Editing a minibinder against a PRC-barrel protein

The target is a PRC-barrel domain-containing protein from Streptomycetaceae.

Target sequence: MESSNWTYRQGTGYQSGMDLAGFEVEATDGRIGKVDKHDDETDARHILVDIGRWIFGRQALLPVGMILKVDPVDRVVYVDRSKDAIKNAPEYDRDRLDGTPDYYQQVSGYYFPGPL

Starting binder: GGMSEEEREREIARLEARARELLRQDDALWGEFRRYRRRRRRAGDDSNEGYRAYMARYVALSNRISAVLARIAELRQ

Co-folded model of the target and the binder:
Amino acid sequence: MESSNWTYRQGTGYQSGMDLAGFEVEATDGRIGKVDKHDDETDARHILVDIGRWIFGRQALLPVGMILKVDPVDRVVYVDRSKDAIKNAPEYDRDRLDGTPDYYQQVSGYYFPGPL
Amino acid sequence: GGMSEEEREREIARLEARARELLRQDDALWGEFRRYRRRRRRAGDDSNEGYRAYMARYVALSNRISAVLARIAELRQ
């Protein structure tokens, strides 16, 4: 099984070298926040999204496998989960995320549970 | 039982053609969605009903593409 959770889907419009920092993030039911950091250099490729408008001080780590589309003209990233799904994900602790495989595994298990 | 090498290669080719067709549909949907988004913004329309309908179509199409690509990868193992 490929680690497709942390790789870009075909058809997103993402091109290697694109920096998604500053892009707006749109969930399936509307805007959720803005990309604060785009990590494309590890095995766990992700965007870190500032959702502080909804939960003060909170960031959400989204695996890139959730990305449906990147619009570089309007600077928007569309993802395939609702706002509530993103708000309920395992809490990102910005002081402790640094190289923590257990957190990435929790996130992967939350968004991409196994079959049934 | 199992699939011969020739059958596998033909099935991969068929699936690759299907993936290309689905990606064309994805591109067309993207164009349609971008036009919808521009109209919505210009009209000041904050409703999400149309937006959610487009996103549902996008998710379904993306899942179909992923399934086809996963099947190709499986056959190449």
């Amino acid at each position: 099984m490929e680690s497709s959770n942390w790789t870009y889907r075909q058809g997103t419009g993402y091109q290697s070298g694109m920096d998604l920092a500053g892009f707006e993030v749109e969930a399936t039911d509307g805007r959720i926040g803005k990309v604060d950091k785009h990590d494309d250099e590890t095995d766990a490729r992700h965007i870190l999204v500032d959702i502080g408008r909804w939960i003060f001080g909170r960031q959400a780590l989204l695996p890139v496998g959730m990305i449906l589309k990147v619009d570089p003209v309007d600077r928007v990233v569309y993802v395939d989960r609702s706002k509530d799904a993103i708000k309920n994900a395992p809490e990102y602790d910005r002081d402790r995320l640094d190289g923590t495989p257990d957190y990435y595994q929790q996130v992967s298990g939350y968004y991409f549970p196994g079959p049934l | 039982g199992g699939m011969s090498e020739e059958e596998r290669e033909r099935e991969i080719a068929r699936l690759e053609a299907r993936a290309r067709e689905l990606l064309r549909q994805d591109d067309a949907l993207w164009g349609e969605f971008r036009r919808y988004r521009r109209r919505r913004r210009r009209a000041g329309d904050d409703s999400n009903e149309g937006y959610r309908a487009y996103m549902a179509r996008y998710v379904a199409l993306s899942n179909r593409i992923s399934a086809v690509l996963a099947r190709i990868a499986e056959l190449r193992q």

Every structure and every effect on binding here is computed rather than measured, reflecting how a structure prediction model judges the interface.

Problem: The starting binder is the first template, the design on which edits are made. Its Y51 hydrogen-bonds to the backbone of target A27 and lies against T28 and D29, while R52 touches target D29 and L69 touches target Q10. What do Y51F, R52F and L69K do together?

Solution: Predicted affinity falls sharply, and the template stays. The binder cannot be placed reliably, so there are no new contacts to interpret, and no single edit can be blamed.

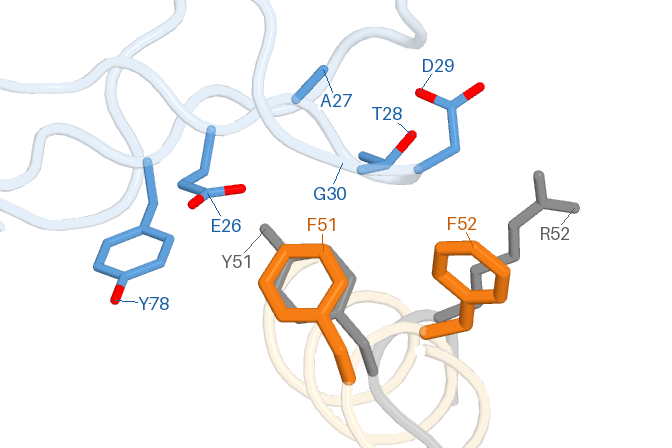
Binder edits Y51F and R52F near target A27, T28 and D29, with old side chains gray, new ones orange and target residues blue. Throughout, dashed lines are the polar contacts of just the one model drawn; some don't hold up in repeat predictions, and the text doesn't count them.

Problem: Binder R37, on the first helix, only grazes target Y78. What follows from R37K?

Solution: Predicted affinity is about unchanged, and the edit is not kept. The lysine forms salt bridges with target D71 and D74 and a hydrogen bond to Y78. A positive charge suits this acidic patch, so the contacts do not explain the lack of gain.

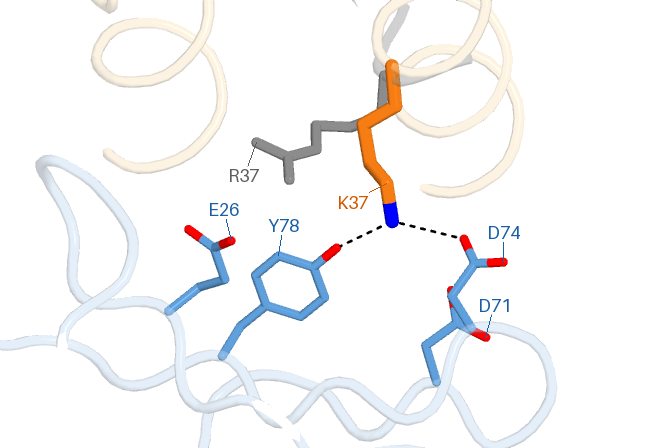
Binder edit R37K beside target D71, D74 and Y78.

Problem: Binder D26 forms a salt bridge with target K69. How does D26N fare?

Solution: Predicted affinity rises, and this variant becomes the template. N26 hydrogen-bonds to target K69, and binder R37 settles against target Y78. Since the target is acidic overall, a neutral amide may help by holding the lysine without bringing a negative charge.

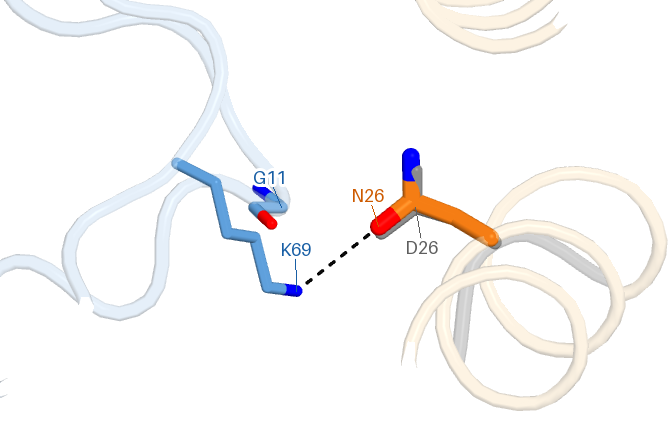
Binder edit D26N with target G11 and K69.

Problem: Binder A19 and the loop residue G44 make no lasting target contact, while R52 rests on target D29. What is the effect of A19R, G44A and R52K?

Solution: The variant is favored by the calculation and becomes the template. R19 hydrogen-bonds to target Q10, K52 still rests on target D29, and A44 stays out of the interface. Binder R37 loses its packing against target Y78, and binder Y51 a hydrogen bond to target E26. The longer reach of R19 may help, but its effect is not isolated.

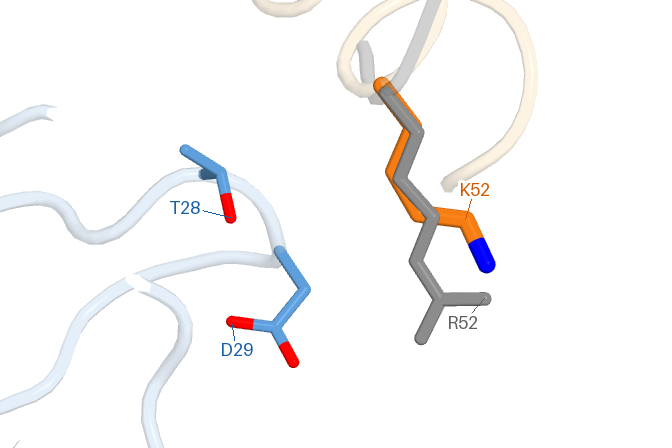
Binder edit R52K next to target T28 and D29.

Problem: In this template, binder R37 pairs with target D71 and D74 and hydrogen-bonds to Y78. Binder Y58 brushes target L68 and K69, and L69 touches target Q10. What comes of R37K, Y58F and L69V?

Solution: Predicted affinity increases, and all three edits enter the template. K37 and V69 keep the earlier contacts, F58 lies against target K69, and binder N63 gains a hydrogen bond to target R9. R37K alone made little difference earlier, so a closer fit of the ring at 58 is a plausible, unproven contributor.

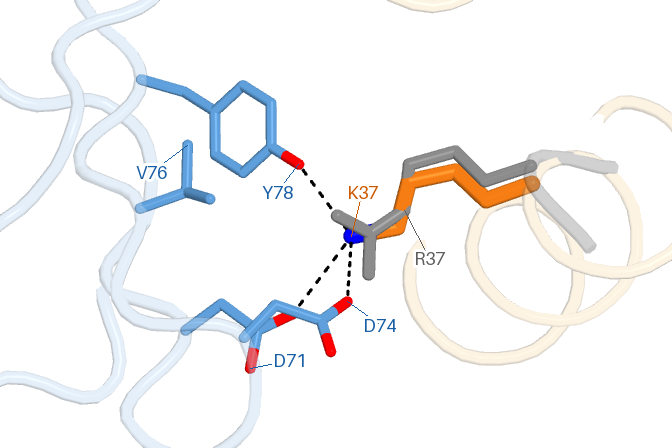
Binder edit R37K among target D71, D74, V76 and Y78.

Problem: On the binder's second helix, M55 contacts target T28 and Y78, V59 contacts target L68 and D80, and S62 hydrogen-bonds to target R9. What happens with M55S, V59I and S62Y?

Solution: The variant is strongly disfavored by the calculation and is dropped. S55 reaches target T28 but not Y78, while I59 and Y62 keep their partners. Binder N63 loses its bond to target R9, and V69 leaves target Q10. Serine probably leaves a gap where methionine lay, though the bulky tyrosine may also shift the helix.

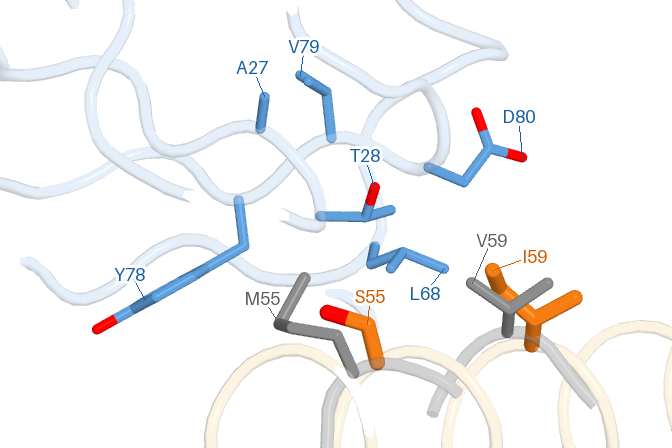
Binder edits V59I and M55S facing target T28, L68, Y78 and D80.

Problem: Binder V59 sits against target L68 and D80. What does V59Y do alone?

Solution: Predicted affinity decreases, so valine stays. Tyrosine touches the same residues, but binder K52 leaves target D29 and N63 loses its bond to target R9. The large ring may nudge the second helix out of position.

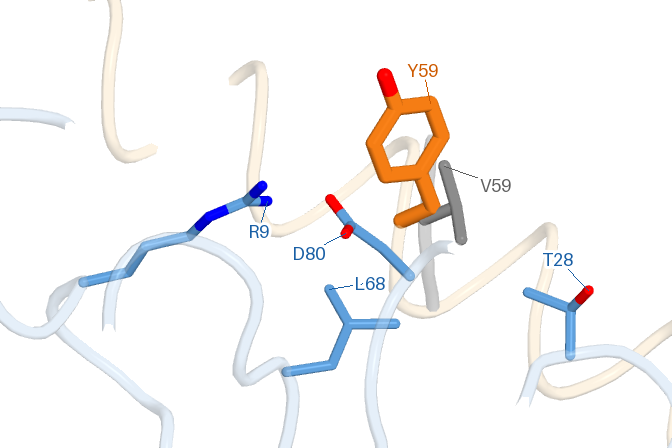
Binder edit V59Y near target R9, L68 and D80.

Problem: Binder Y51 bonds to the backbone of target A27 and contacts T28, D29 and Y78. Binder K52 touches target D29, and V59 touches target L68 and D80. How do Y51F, K52R and V59I compare?

Solution: Predicted affinity holds about level, and the template is retained. The packing survives, and only the backbone bond is lost. The tyrosine hydroxyl thus seems dispensable here, which suggests that Y51F and V59I were not alone responsible for the earlier losses.

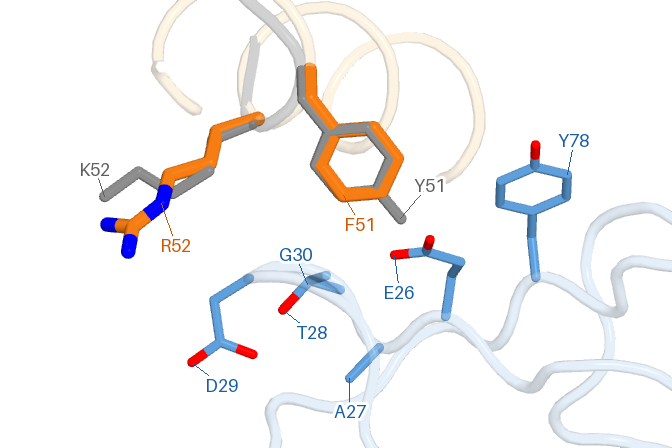
Binder edits Y51F and K52R by target A27, T28, D29 and Y78.

Problem: Binder L23 leans on target Q10, K52 on target D29, and V59 on target L68 and D80. What results from L23P, K52N and V59A?

Solution: These edits are predicted to destabilize the complex greatly and are discarded. P23 has no lasting contact, N52 skims target T28, and A59 bonds through its backbone to target R9. New contacts appear, including a salt bridge from binder R34 to target D71, but binder R19 and V69 lose their holds on target Q10. Proline probably distorts the first helix, and alanine may underfill valine's place.

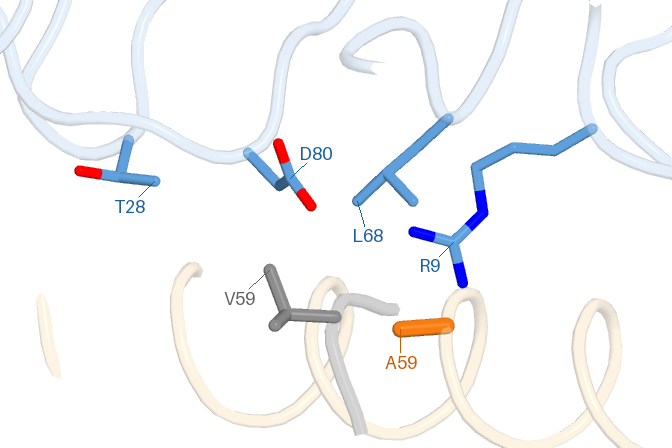
Binder edit V59A with target R9, L68 and D80.

Problem: Binder Y51 lies across target A27 to D29 and Y78, F58 rests on target K69, and I65 just reaches target Q10. What do Y51Q, F58Q and I65L bring?

Solution: The calculation shows no clear preference, so the template stands. Q51 hydrogen-bonds to target E26 and the A27 backbone, Q58 grazes target L68, and L65 sits against target Q10. Binder N26 switches from target K69 to the G11 backbone, and K37 trades target D71 for E26. New polar contacts may offset the lost aromatic packing.

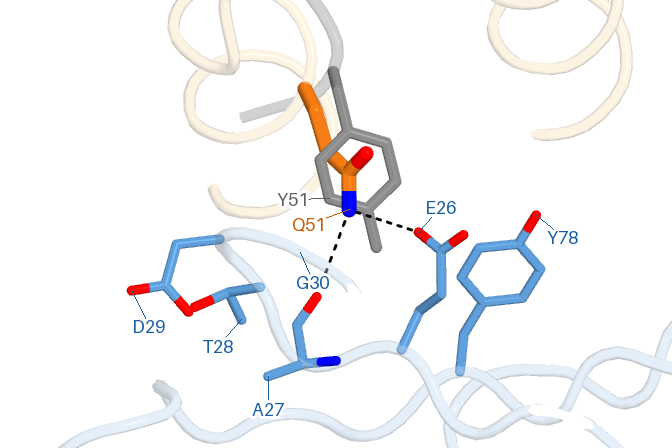
Binder edit Y51Q beside target E26, A27, T28 and D29.

Problem: Binder L23 touches target Q10, K37 engages target D71, D74 and Y78, and M55 lies on target T28 and Y78. Where do L23P, K37L and M55L lead?

Solution: Predicted affinity falls steeply, and the variant is set aside. No dependable arrangement of the complex emerges. A proline within the helix and a lost charge at the acidic patch are both plausible causes, and M55L may add to them.

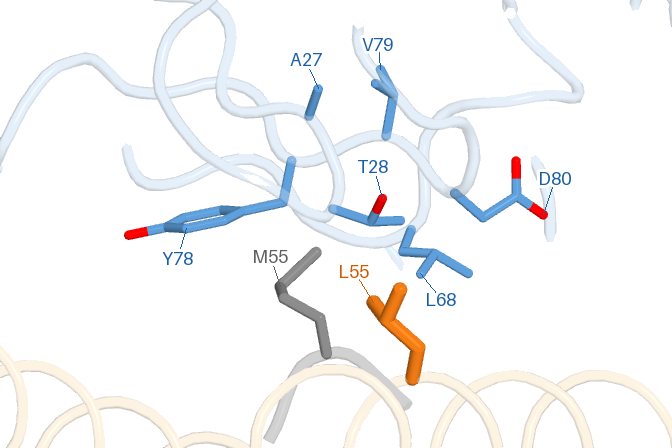
Binder edit M55L near target T28, L68 and Y78.

Problem: Binder L23 and V69 both contact target Q10, and K37 bonds with target D71, D74 and Y78. What changes with L23T, K37M and V69Q?

Solution: This variant is disfavored by the calculation and is not kept. T23 and Q69 hydrogen-bond to target Q10, but M37 finds no stable partner. Binder R19 now only leans on Q10, and N63 loses its bond to target R9. Losing the salt bridges may matter, as may replacing the nonpolar side chains around Q10.

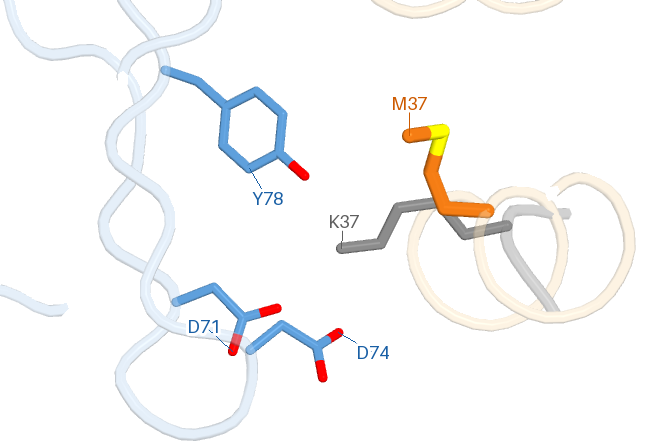
Binder edit K37M opposite target D71, D74 and Y78.

Problem: Binder S66 makes only glancing contact with target R9. What does S66N do?

Solution: Predicted affinity hardly moves, and serine stays. N66 lies against target R9 while binder N63 loses its hydrogen bond there, so one contact may simply replace another.

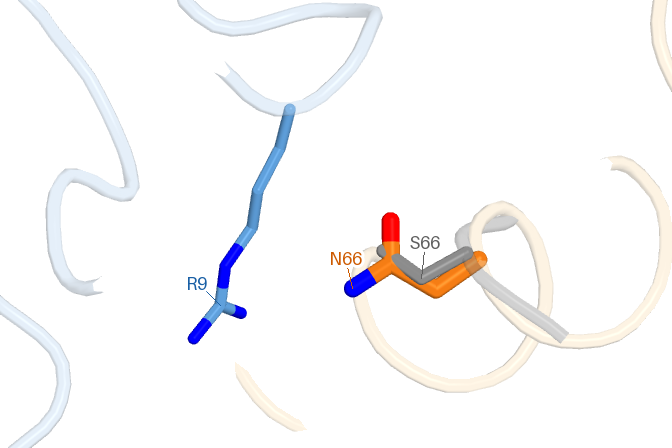
Binder edit S66N beside target R9.

Problem: Binder R19 hydrogen-bonds to target Q10, V69 rests on that same residue, and S66 brushes target R9. How do R19A, S66D and V69L fare?

Solution: The calculation rates the variant about level with the template, which remains. A19 loses contact, L69 still touches target Q10, and D66 forms a salt bridge with target R9, whose bond to binder S62 disappears. Gains and losses may cancel, and R19 appears not to be essential.

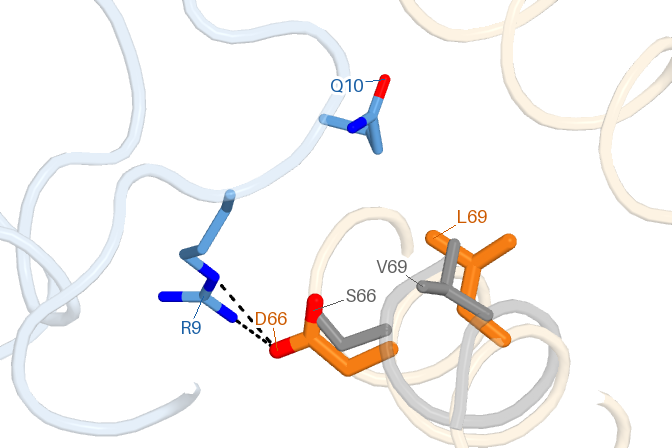
Binder edits V69L and S66D with target R9 and Q10.

Problem: Binder R19 bonds to target Q10, F33 lies on target Y78, and Y51 spans target A27 to D29 and Y78. What is the effect of R19L, F33L and Y51L?

Solution: There is a large decrease in predicted affinity, and the edits are dropped. L19 scarcely reaches target Q10, L33 still touches target Y78, and L51 contacts only target E26. Binder K37 loses its salt bridges, and N26 moves from target K69 to G11. Leucine at 51 offers neither a ring nor glutamine's hydrogen bonds, which may loosen this region, as may the loss of the ring at 33.

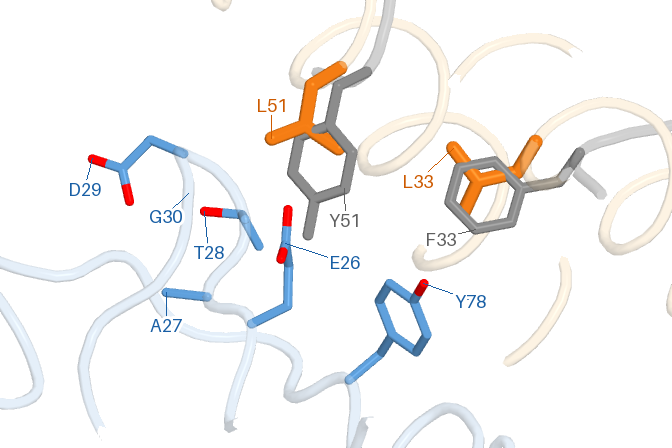
Binder edits Y51L and F33L around target E26, T28, D29 and Y78.

Problem: Binder K52 touches target D29, M55 covers target T28 and Y78, and V59 meets target L68 and D80. What follows from K52R, M55Q and V59A?

Solution: The edits are predicted to destabilize the complex severely, leaving the template unchanged. R52 grazes target T28, Q55 bonds to the target A27 backbone, and A59 retains only target L68. Binder Y51 loses its hold on target A27 and D29. Since K52R was tolerated before, reduced nonpolar packing at 55 and 59 is the likelier cause.

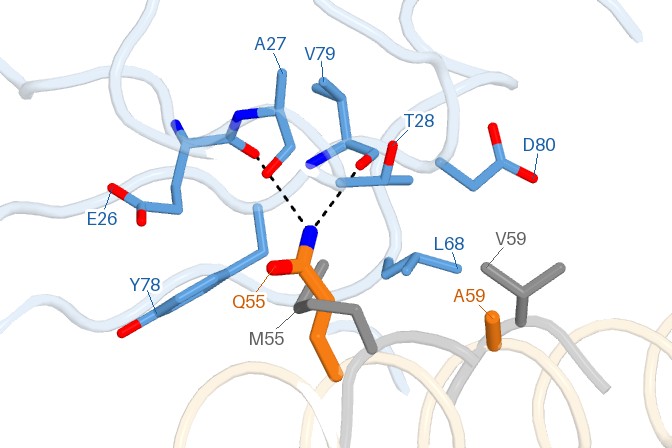
Binder edits M55Q and V59A facing target A27, T28, L68, Y78 and D80.

The best design overall is the fifth variant, which carries A19R, D26N, R37K, G44A, R52K, Y58F and L69V. The calculation favors it far above the start and models its interface with confidence.

Final binder: GGMSEEEREREIARLEARRRELLRQNDALWGEFRRYKRRRRRAADDSNEGYKAYMARFVALSNRISAVVARIAELRQ

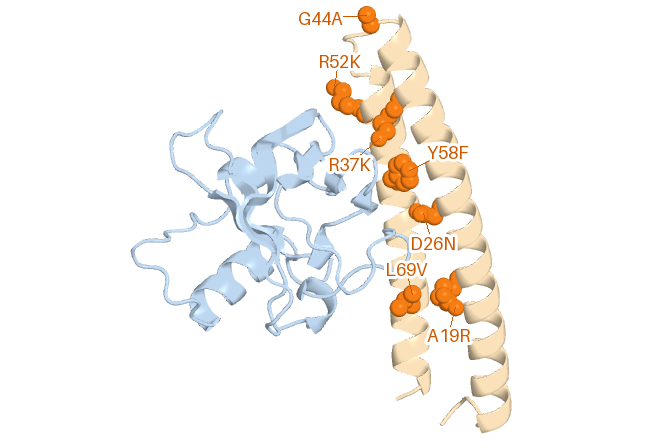
The whole final complex, with the target pale blue, the binder pale orange and side chains that differ from the start as orange spheres.

The predictions favor a binder with a nonpolar center covering target T28, L68, K69 and Y78. Binder W30, F33 and F58 supply rings, M55 a long flexible chain, and position 59 a modest branched one, valine or isoleucine. Position 51 suits tyrosine or phenylalanine, although glutamines at 51 and 58 are tolerated in one combination.

Around that center, the predictions favor neutral asparagine over aspartate at binder 26, facing target K69, and a positive residue at 37, facing target D71 and D74. Nonpolar side chains at binder 23 and 69 meet target Q10, as does the replaceable R19, while small polar ones at 62 and 63 meet target R9.

Tyrosine at binder 59 is disfavored on its own. The other things to avoid are inferred from combined edits: proline at 23, an uncharged residue at 37, leucines at both 33 and 51, a small or polar residue at 55, and alanine at 59.